A phenylalanine on one of the target's strands lies among leucines at this site, forming a nonpolar patch with charged and polar residues around it. The target is a DUF4286 family protein from Shewanella, possibly a single domain of it, and the binder is an 87-residue helical minibinder. All structures and binding outcomes here are model predictions, not measurements.

Target sequence: MIIYQVDLKIKNEVLVEYLSWLKPHIEKMMTFQGFLNAELCERVDLIDKGFSHFSVIYHLISEVDLQAYFDTYAKAMRDEGSKRFGDACQASRTVYRVNMSIERD

Starting binder: QRRRRSYRERRRRFLRRIRQQQQQQQQQQQRRQQSGNGGSSRQQRQQQRIIQQILQLIQQNEGDPEWARFLRRLLQRLQRQQQQQQQ

Co-folded model of the target and the binder:
Amino acid sequence: MIIYQVDLKIKNEVLVEYLSWLKPHIEKMMTFQGFLNAELCERVDLIDKGFSHFSVIYHLISEVDLQAYFDTYAKAMRDEGSKRFGDACQASRTVYRVNMSIERD
Amino acid sequence: QRRRRSYRERRRRFLRRIRQQQQQQQQQQQRRQQSGNGGSSRQQRQQQRIIQQILQLIQQNEGDPEWARFLRRLLQRLQRQQQQQQQ
């Protein structure tokens, strides 16, 4: 299983417009092969005046699925956000492979 | 059955790790303790406008309870930030 995490720093002046755009954007991401679920997370431990911080955490079946997304759709999907919001929204991206899961007994 | 539970449990553990990392960052920010600043009248009006826009969005999205709950939580955070700026 692969985790694709997108961290977002958003100026509050565009927050409502961004969230209204983000929800259908995430729904479009979920139409791509191998995308299992997405979680929109609000950062609760940071006070950054004038900004809101979110993360979108995508879970995918495999690295092959994530690579296919990068090869086919990623540029267009990233351009949708940067074209509309420019410097008002910053994104950074991290990829994890889940190697082991440990549960409480 | 077991495969679906293990997958959802792995996701739950990932979220727990993120929450723990967020708690450590919050403790570091509490140690730094920020000073207040002046010149906040424009910021207060802008943030109050943003709060009103979120209220409208909540009303427009009553048919999506998960989204509305997220927006209400966001609203509470922004209102708390506005109170801290005024004090």

The binder meets the target through its second and third helices and the loop between them. Each mutant is made from the best design so far and compared with it.

## Mutant 1: position 11

The swap is arginine 11 to tyrosine, in the binder's first helix, where the arginine has no steady target contact. The mutant ranks about the same and is not kept. The tyrosine finds no partner either, although the pose shifts and binder Arg77 stops packing against target Glu42.

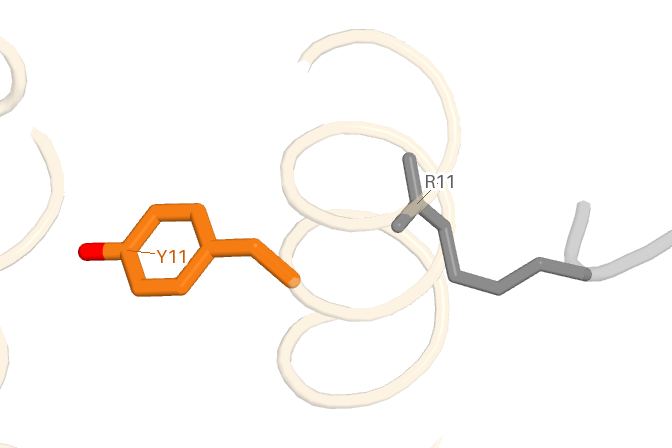
Arginine 11 to tyrosine, with the old binder overlaid on the new pose, the old side chain gray and the new orange; target residues, blue in close-ups, are too distant to draw. Here and below, any dashes link polar atoms that lie close in one sampled model; the discussion ignores those that don't recur across predictions.

## Mutant 2: position 26

Binder glutamine 26 to glutamate adds a negative charge at another first-helix position clear of the target. Computed binding is essentially unchanged, and the swap is dropped. The pose moves, but the new charge has no lasting target partner.

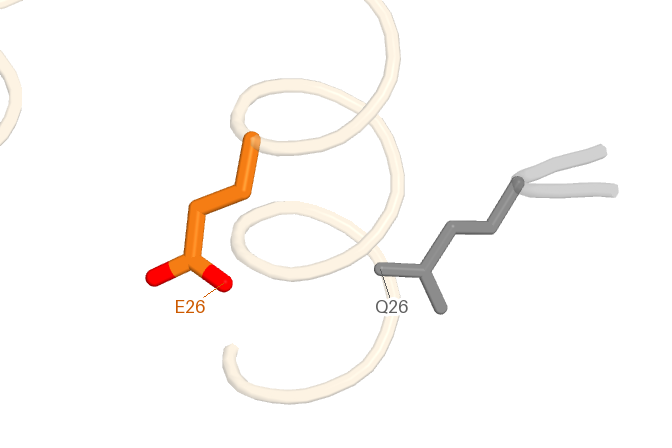
Glutamine 26 to glutamate, with the old binder overlaid on the new pose and no target residue nearby.

## Mutant 3: position 15

Binder leucine 15 to phenylalanine enlarges a first-helix residue with no regular target contact. The swap is predicted to be tolerated, without gain, so the starting design stays. The pose shifts, yet the ring also remains off the interface.

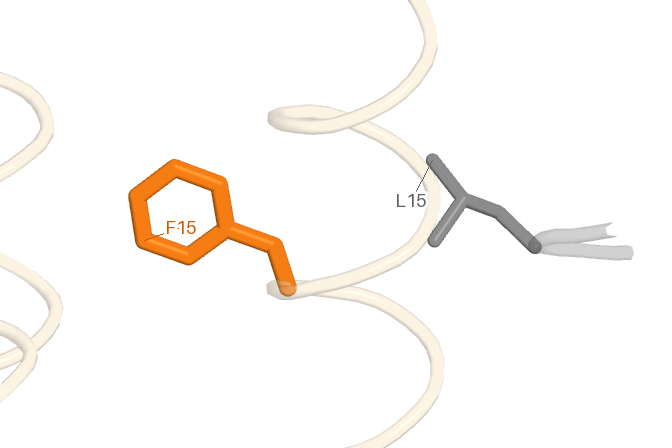
Leucine 15 to phenylalanine, with the old binder overlaid on the new pose and the target out of range.

## Mutant 4: position 70

In the binder's third helix, phenylalanine 70 to lysine replaces a ring that rests on target Leu19, Leu40 and Phe54. The mutant ranks far worse and is discarded. The model cannot place the binder reliably, probably because a charged, flexible chain is a poor cover for this nonpolar patch.

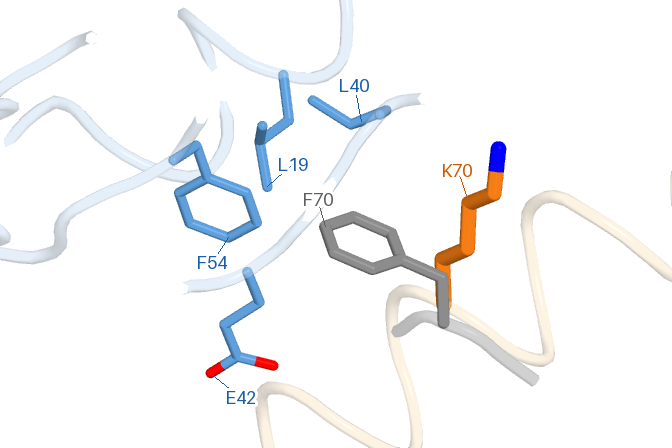
Phenylalanine 70 to lysine, with target Leu19, Leu40, Glu42 and Phe54.

## Mutant 5: position 54

Isoleucine 54 to leucine changes a residue in the binder's second helix that only grazes target Leu15 and Val16. Computed binding goes up, and this becomes the best design so far. In a shifted pose, the leucine packs against Val16. Moving the branch farther from the backbone may give it a better fit to that valine.

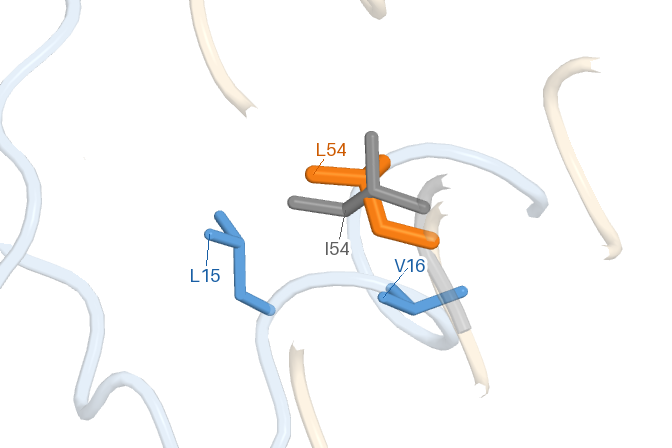
Isoleucine 54 to leucine, with target Leu15 and Val16.

## Mutant 6: position 59

Glutamine 59 to glutamate alters a second-helix binder residue with no persistent target contact. The predicted effect is neutral, and the swap is left behind. The glutamate likewise stays clear of the target.

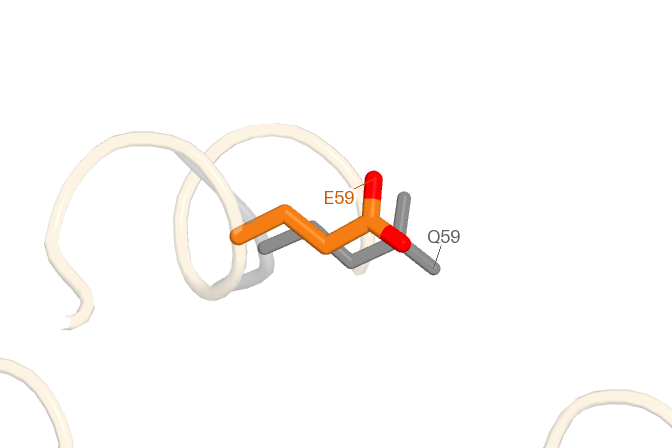
Glutamine 59 to glutamate, with no target residue close enough to show.

## Mutant 7: position 70

Binder phenylalanine 70 to arginine exchanges the ring on target Leu19, Leu40 and Phe54 for a flat, charged group on a long chain. The swap is predicted to be severely damaging and is rejected. No dependable pose emerges. As with lysine, burying a charge against nonpolar residues is the likely cost.

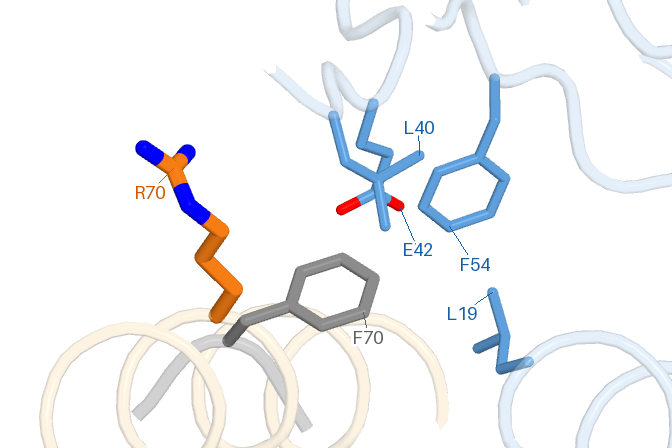
Phenylalanine 70 to arginine, with target Leu19, Leu40, Glu42 and Phe54.

## Mutant 8: position 74

Leucine 74 to valine shortens a third-helix binder residue that lies against target Leu15 and Phe54. The mutant ranks better, and Val74 is carried forward with Leu54. The valine keeps Phe54 but gives up Leu15, while binder Leu71 now packs on target Leu19 and binder Arg77 on target Ser52. The smaller side chain may let the helix settle closer.

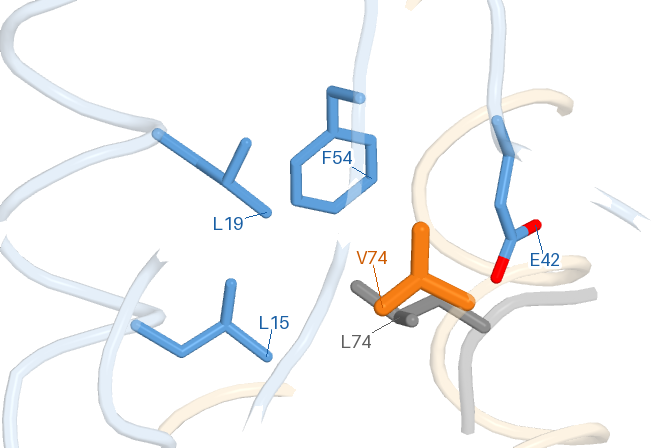
Leucine 74 to valine, with target Leu15, Leu19, Glu42 and Phe54.

## Mutant 9: position 67

Tryptophan 67 to glutamine replaces a third-helix binder residue that spans target Leu19, Lys23 and Leu40. Computed binding goes down sharply, so the tryptophan stays. Glutamine merely brushes Lys23. It presumably lacks the broad nonpolar face needed to cover the leucines and the lysine's hydrocarbon stem.

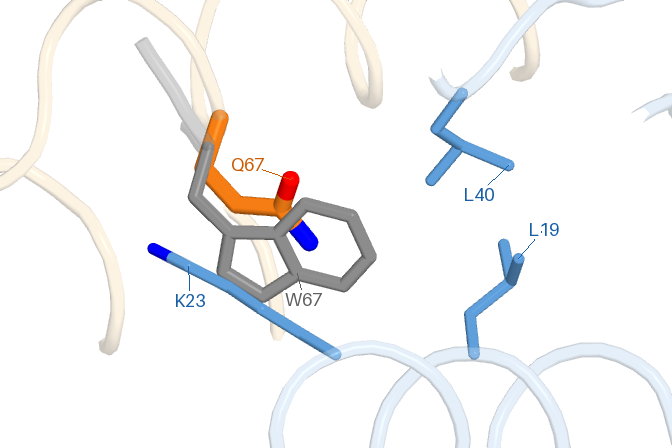
Tryptophan 67 to glutamine, with target Leu19, Lys23 and Leu40.

## Mutant 10: position 70

Binder phenylalanine 70 to lysine returns, now alongside Leu54 and Val74, with the ring still on target Leu19, Leu40 and Phe54. The predicted effect is strongly negative, and the mutant is dropped. The binder's placement is again uncertain, suggesting that the packing gained elsewhere cannot replace this ring.

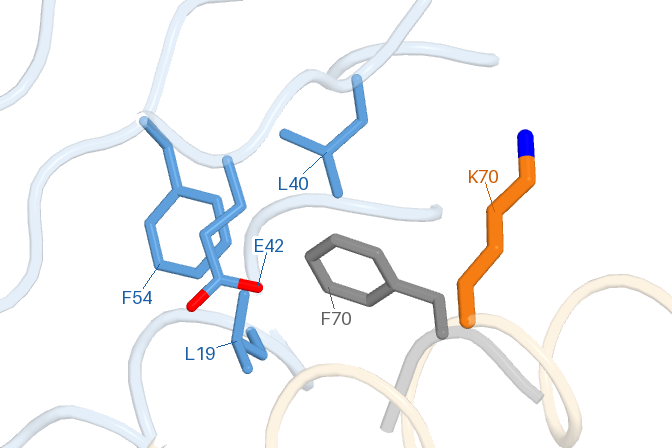
Phenylalanine 70 to lysine in the updated binder, with target Leu19, Leu40, Glu42 and Phe54.

## Mutant 11: position 74

Valine 74 to methionine lengthens the binder side chain resting on target Phe54. This mutant ranks much worse, and valine is retained. Methionine touches Phe54 and reaches target Glu42, but binder Arg77 loses its packing on Glu42 and Ser52 and its hydrogen bond to Ser52. New hydrogen bonds, from Arg77 to the target's Arg43 backbone and from binder Gln81 to target Asn12, do not compensate. With valine ahead of leucine and methionine, space here appears limited.

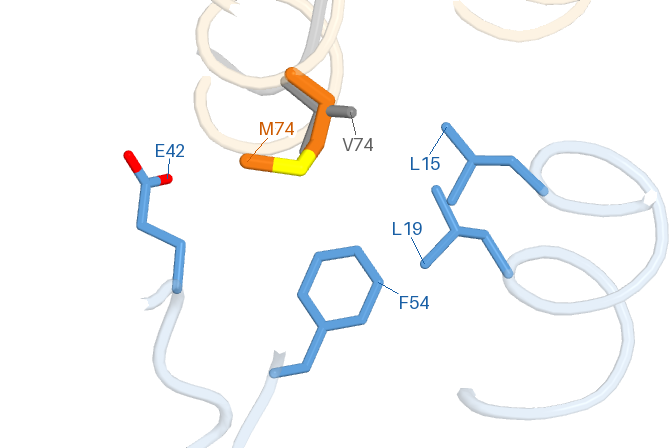
Valine 74 to methionine, with target Leu15, Leu19, Glu42 and Phe54.

## Mutant 12: position 71

Leucine 71 to proline changes a third-helix binder residue in contact with target Leu19. Computed binding falls steeply, and the swap is not kept. The model finds no trustworthy arrangement. Proline cannot donate a backbone hydrogen bond, so it may distort the helix as well as remove the leucine's packing.

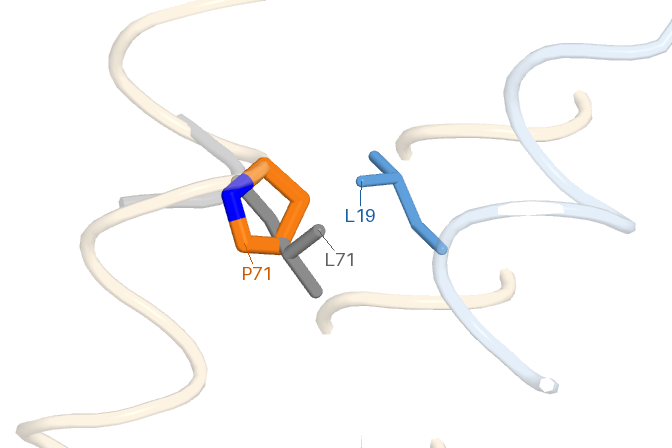
Leucine 71 to proline, with target Leu19.

## Mutant 13: positions 53 and 70

Binder glutamine 53 to tryptophan comes with phenylalanine 70 to leucine. The second-helix glutamine lies on target Val16, and the ring on target Leu19, Leu40 and Phe54. The pair is predicted to be highly damaging and is discarded. The pose becomes unreliable. Tryptophan may crowd Val16, or leucine may underfill the patch, but the effects cannot be separated.

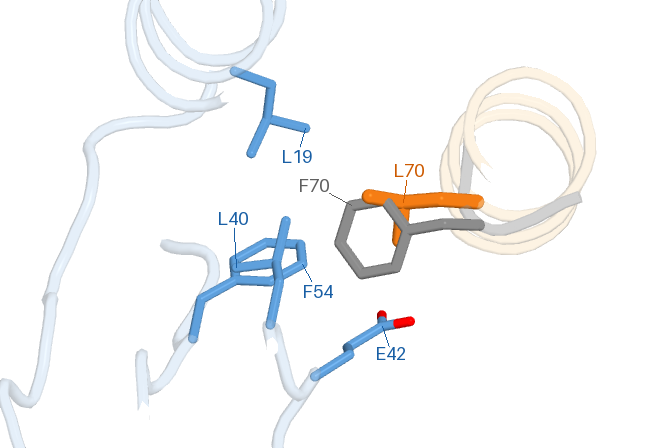
Phenylalanine 70 to leucine, with target Leu19, Leu40, Glu42 and Phe54.

## Mutant 14: positions 50 and 78

The binder swaps are isoleucine 50 to leucine, in the second helix, and leucine 78 to serine, in the third. Ile50 touches target Asn12 and Glu13, while Leu78 touches target Leu15. The mutant ranks worse, so neither is kept. Leu50 holds Asn12 and trades Glu13 for Leu15, and Ser78 has no steady partner. Binder Leu71 also leaves target Leu19, and binder Arg77 leaves target Ser52. The third helix may sit less snugly, though either swap could be responsible.

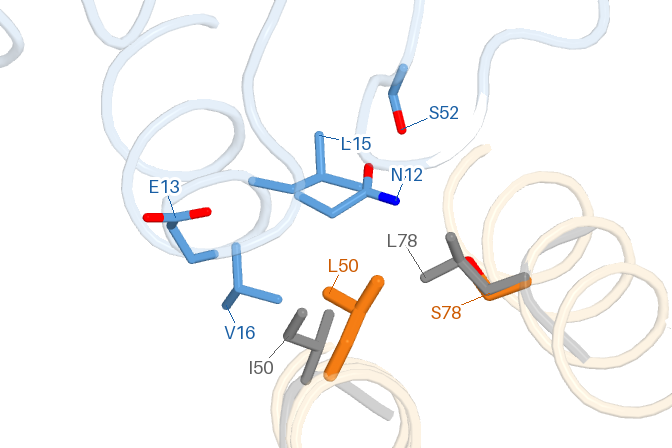
Isoleucine 50 to leucine and leucine 78 to serine, with target Asn12, Glu13, Leu15, Val16 and Ser52.

## Mutant 15: positions 50 and 77

Binder isoleucine 50 to histidine accompanies arginine 77 to tyrosine. Ile50 rests on target Asn12 and Glu13. Arg77, in the third helix, packs on target Glu42 and Ser52, with a salt bridge to the former and a hydrogen bond to the latter. The predicted effect is negative, and both swaps are dropped.

His50 keeps the isoleucine's partners. Tyr77 packs on target Ile47, Phe51 and Ser52 and hydrogen-bonds to the backbone of Asp48 and Phe51. Binder Arg73 gains target Glu42, and binder Val74 gains target Leu15 and Leu19. The lost salt bridge may outweigh these additions, but the histidine could also contribute.

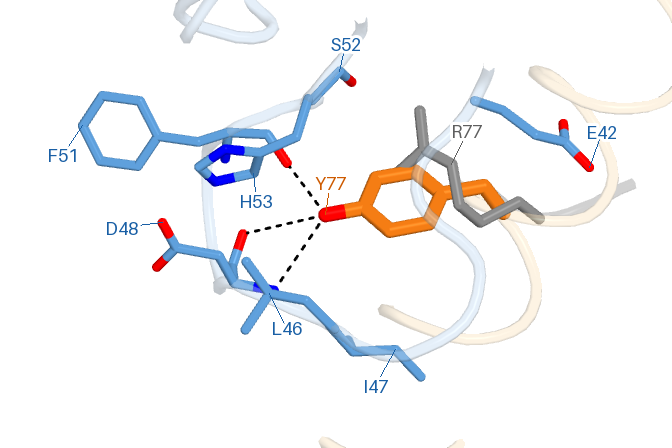
Arginine 77 to tyrosine, with target Glu42, Leu46, Ile47, Asp48, Phe51, Ser52 and His53.

## Mutant 16: positions 73 and 81

Arginine 73 to glutamine and glutamine 81 to glutamate both fall in the binder's third helix, where the old residues skim target Glu42 and Asn12, respectively. The pair is predicted to be advantageous and joins the best design so far. Both contacts remain marginal, so they do not explain the gain. Reducing the binder's considerable positive charge might help, but neither swap is tested alone.

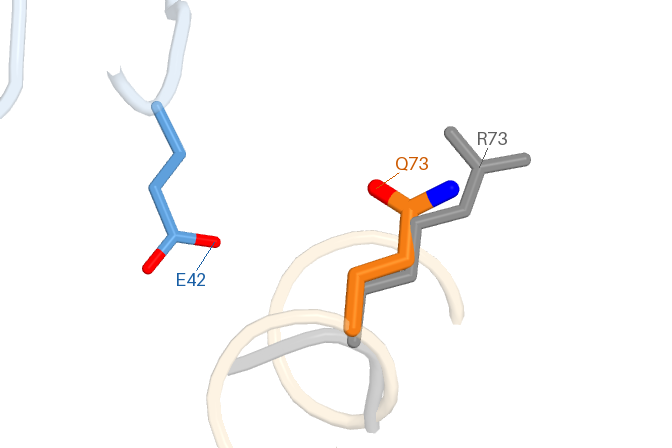
Arginine 73 to glutamine, with target Glu42.

## Mutant 17: positions 50 and 77

Binder isoleucine 50 to valine is paired with arginine 77 to leucine. Ile50 contacts target Asn12 and Glu13, and Arg77 makes its packing and polar bonds with target Glu42 and Ser52. Computed binding goes down a long way, and the mutant is rejected. In a shifted pose, Val50 touches Asn12 and Leu15, while Leu77 only packs against Glu42. Losing the arginine's salt bridge and hydrogen bond is a plausible cause, although the valine's share is unknown.

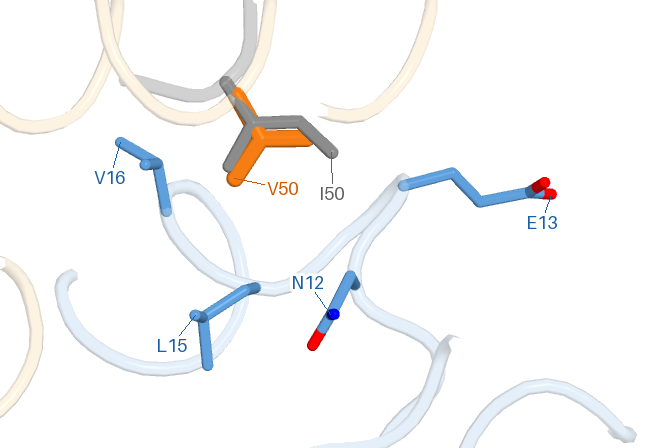
Isoleucine 50 to valine, with target Asn12, Glu13, Leu15 and Val16.

## The resulting design

The best design overall is mutant 16, which carries Leu54, Gln73, Val74 and Glu81. It ranks far better than the start, and its interface is predicted with confidence.

Final binder: QRRRRSYRERRRRFLRRIRQQQQQQQQQQQRRQQSGNGGSSRQQRQQQRIIQQLLQLIQQNEGDPEWARFLRQVLQRLQREQQQQQQ

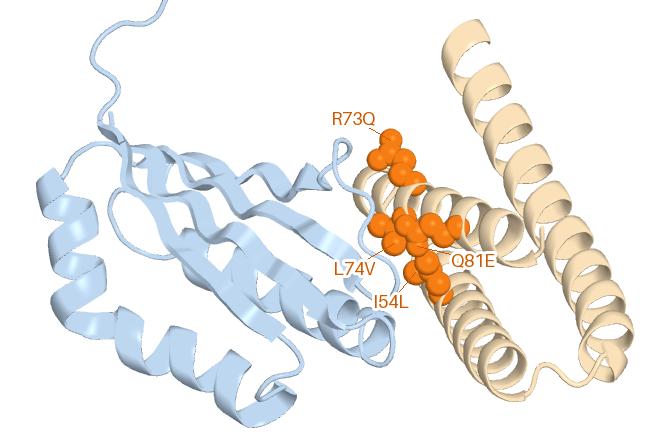
The final complex, with the target pale blue, the binder pale orange and side chains that differ from the start as orange spheres.

## What the target wants

The predictions favor a nonpolar face on the binder's third helix. Trp67 covers target Leu19, Lys23 and Leu40, Phe70 covers Leu40 and Phe54, Leu71 meets Leu19, and a compact Val74 meets Phe54. On the binder's second helix, leucine is preferred to isoleucine at 54, where it joins Gln53 and Leu57 around target Val16, while Ile50 lies against target Asn12 and Glu13.

At the edges, the best design pairs opposite charges: binder Asp64 with target Lys23, and binder Arg77 with target Glu42, backed by a hydrogen bond to target Ser52. Asp64 is untested, and Ile50 and Arg77 are changed only in double mutants, so the case for keeping them is less direct.

The predictions argue against a positive charge at binder position 70, a smaller polar residue at 67, proline at 71 and a long side chain at 74. The swaps away from the interface, at 11, 15, 26 and 59, make little difference. Extra contacts are not favored in themselves, since mutants that gain them while disturbing Arg77's bonds rank worse.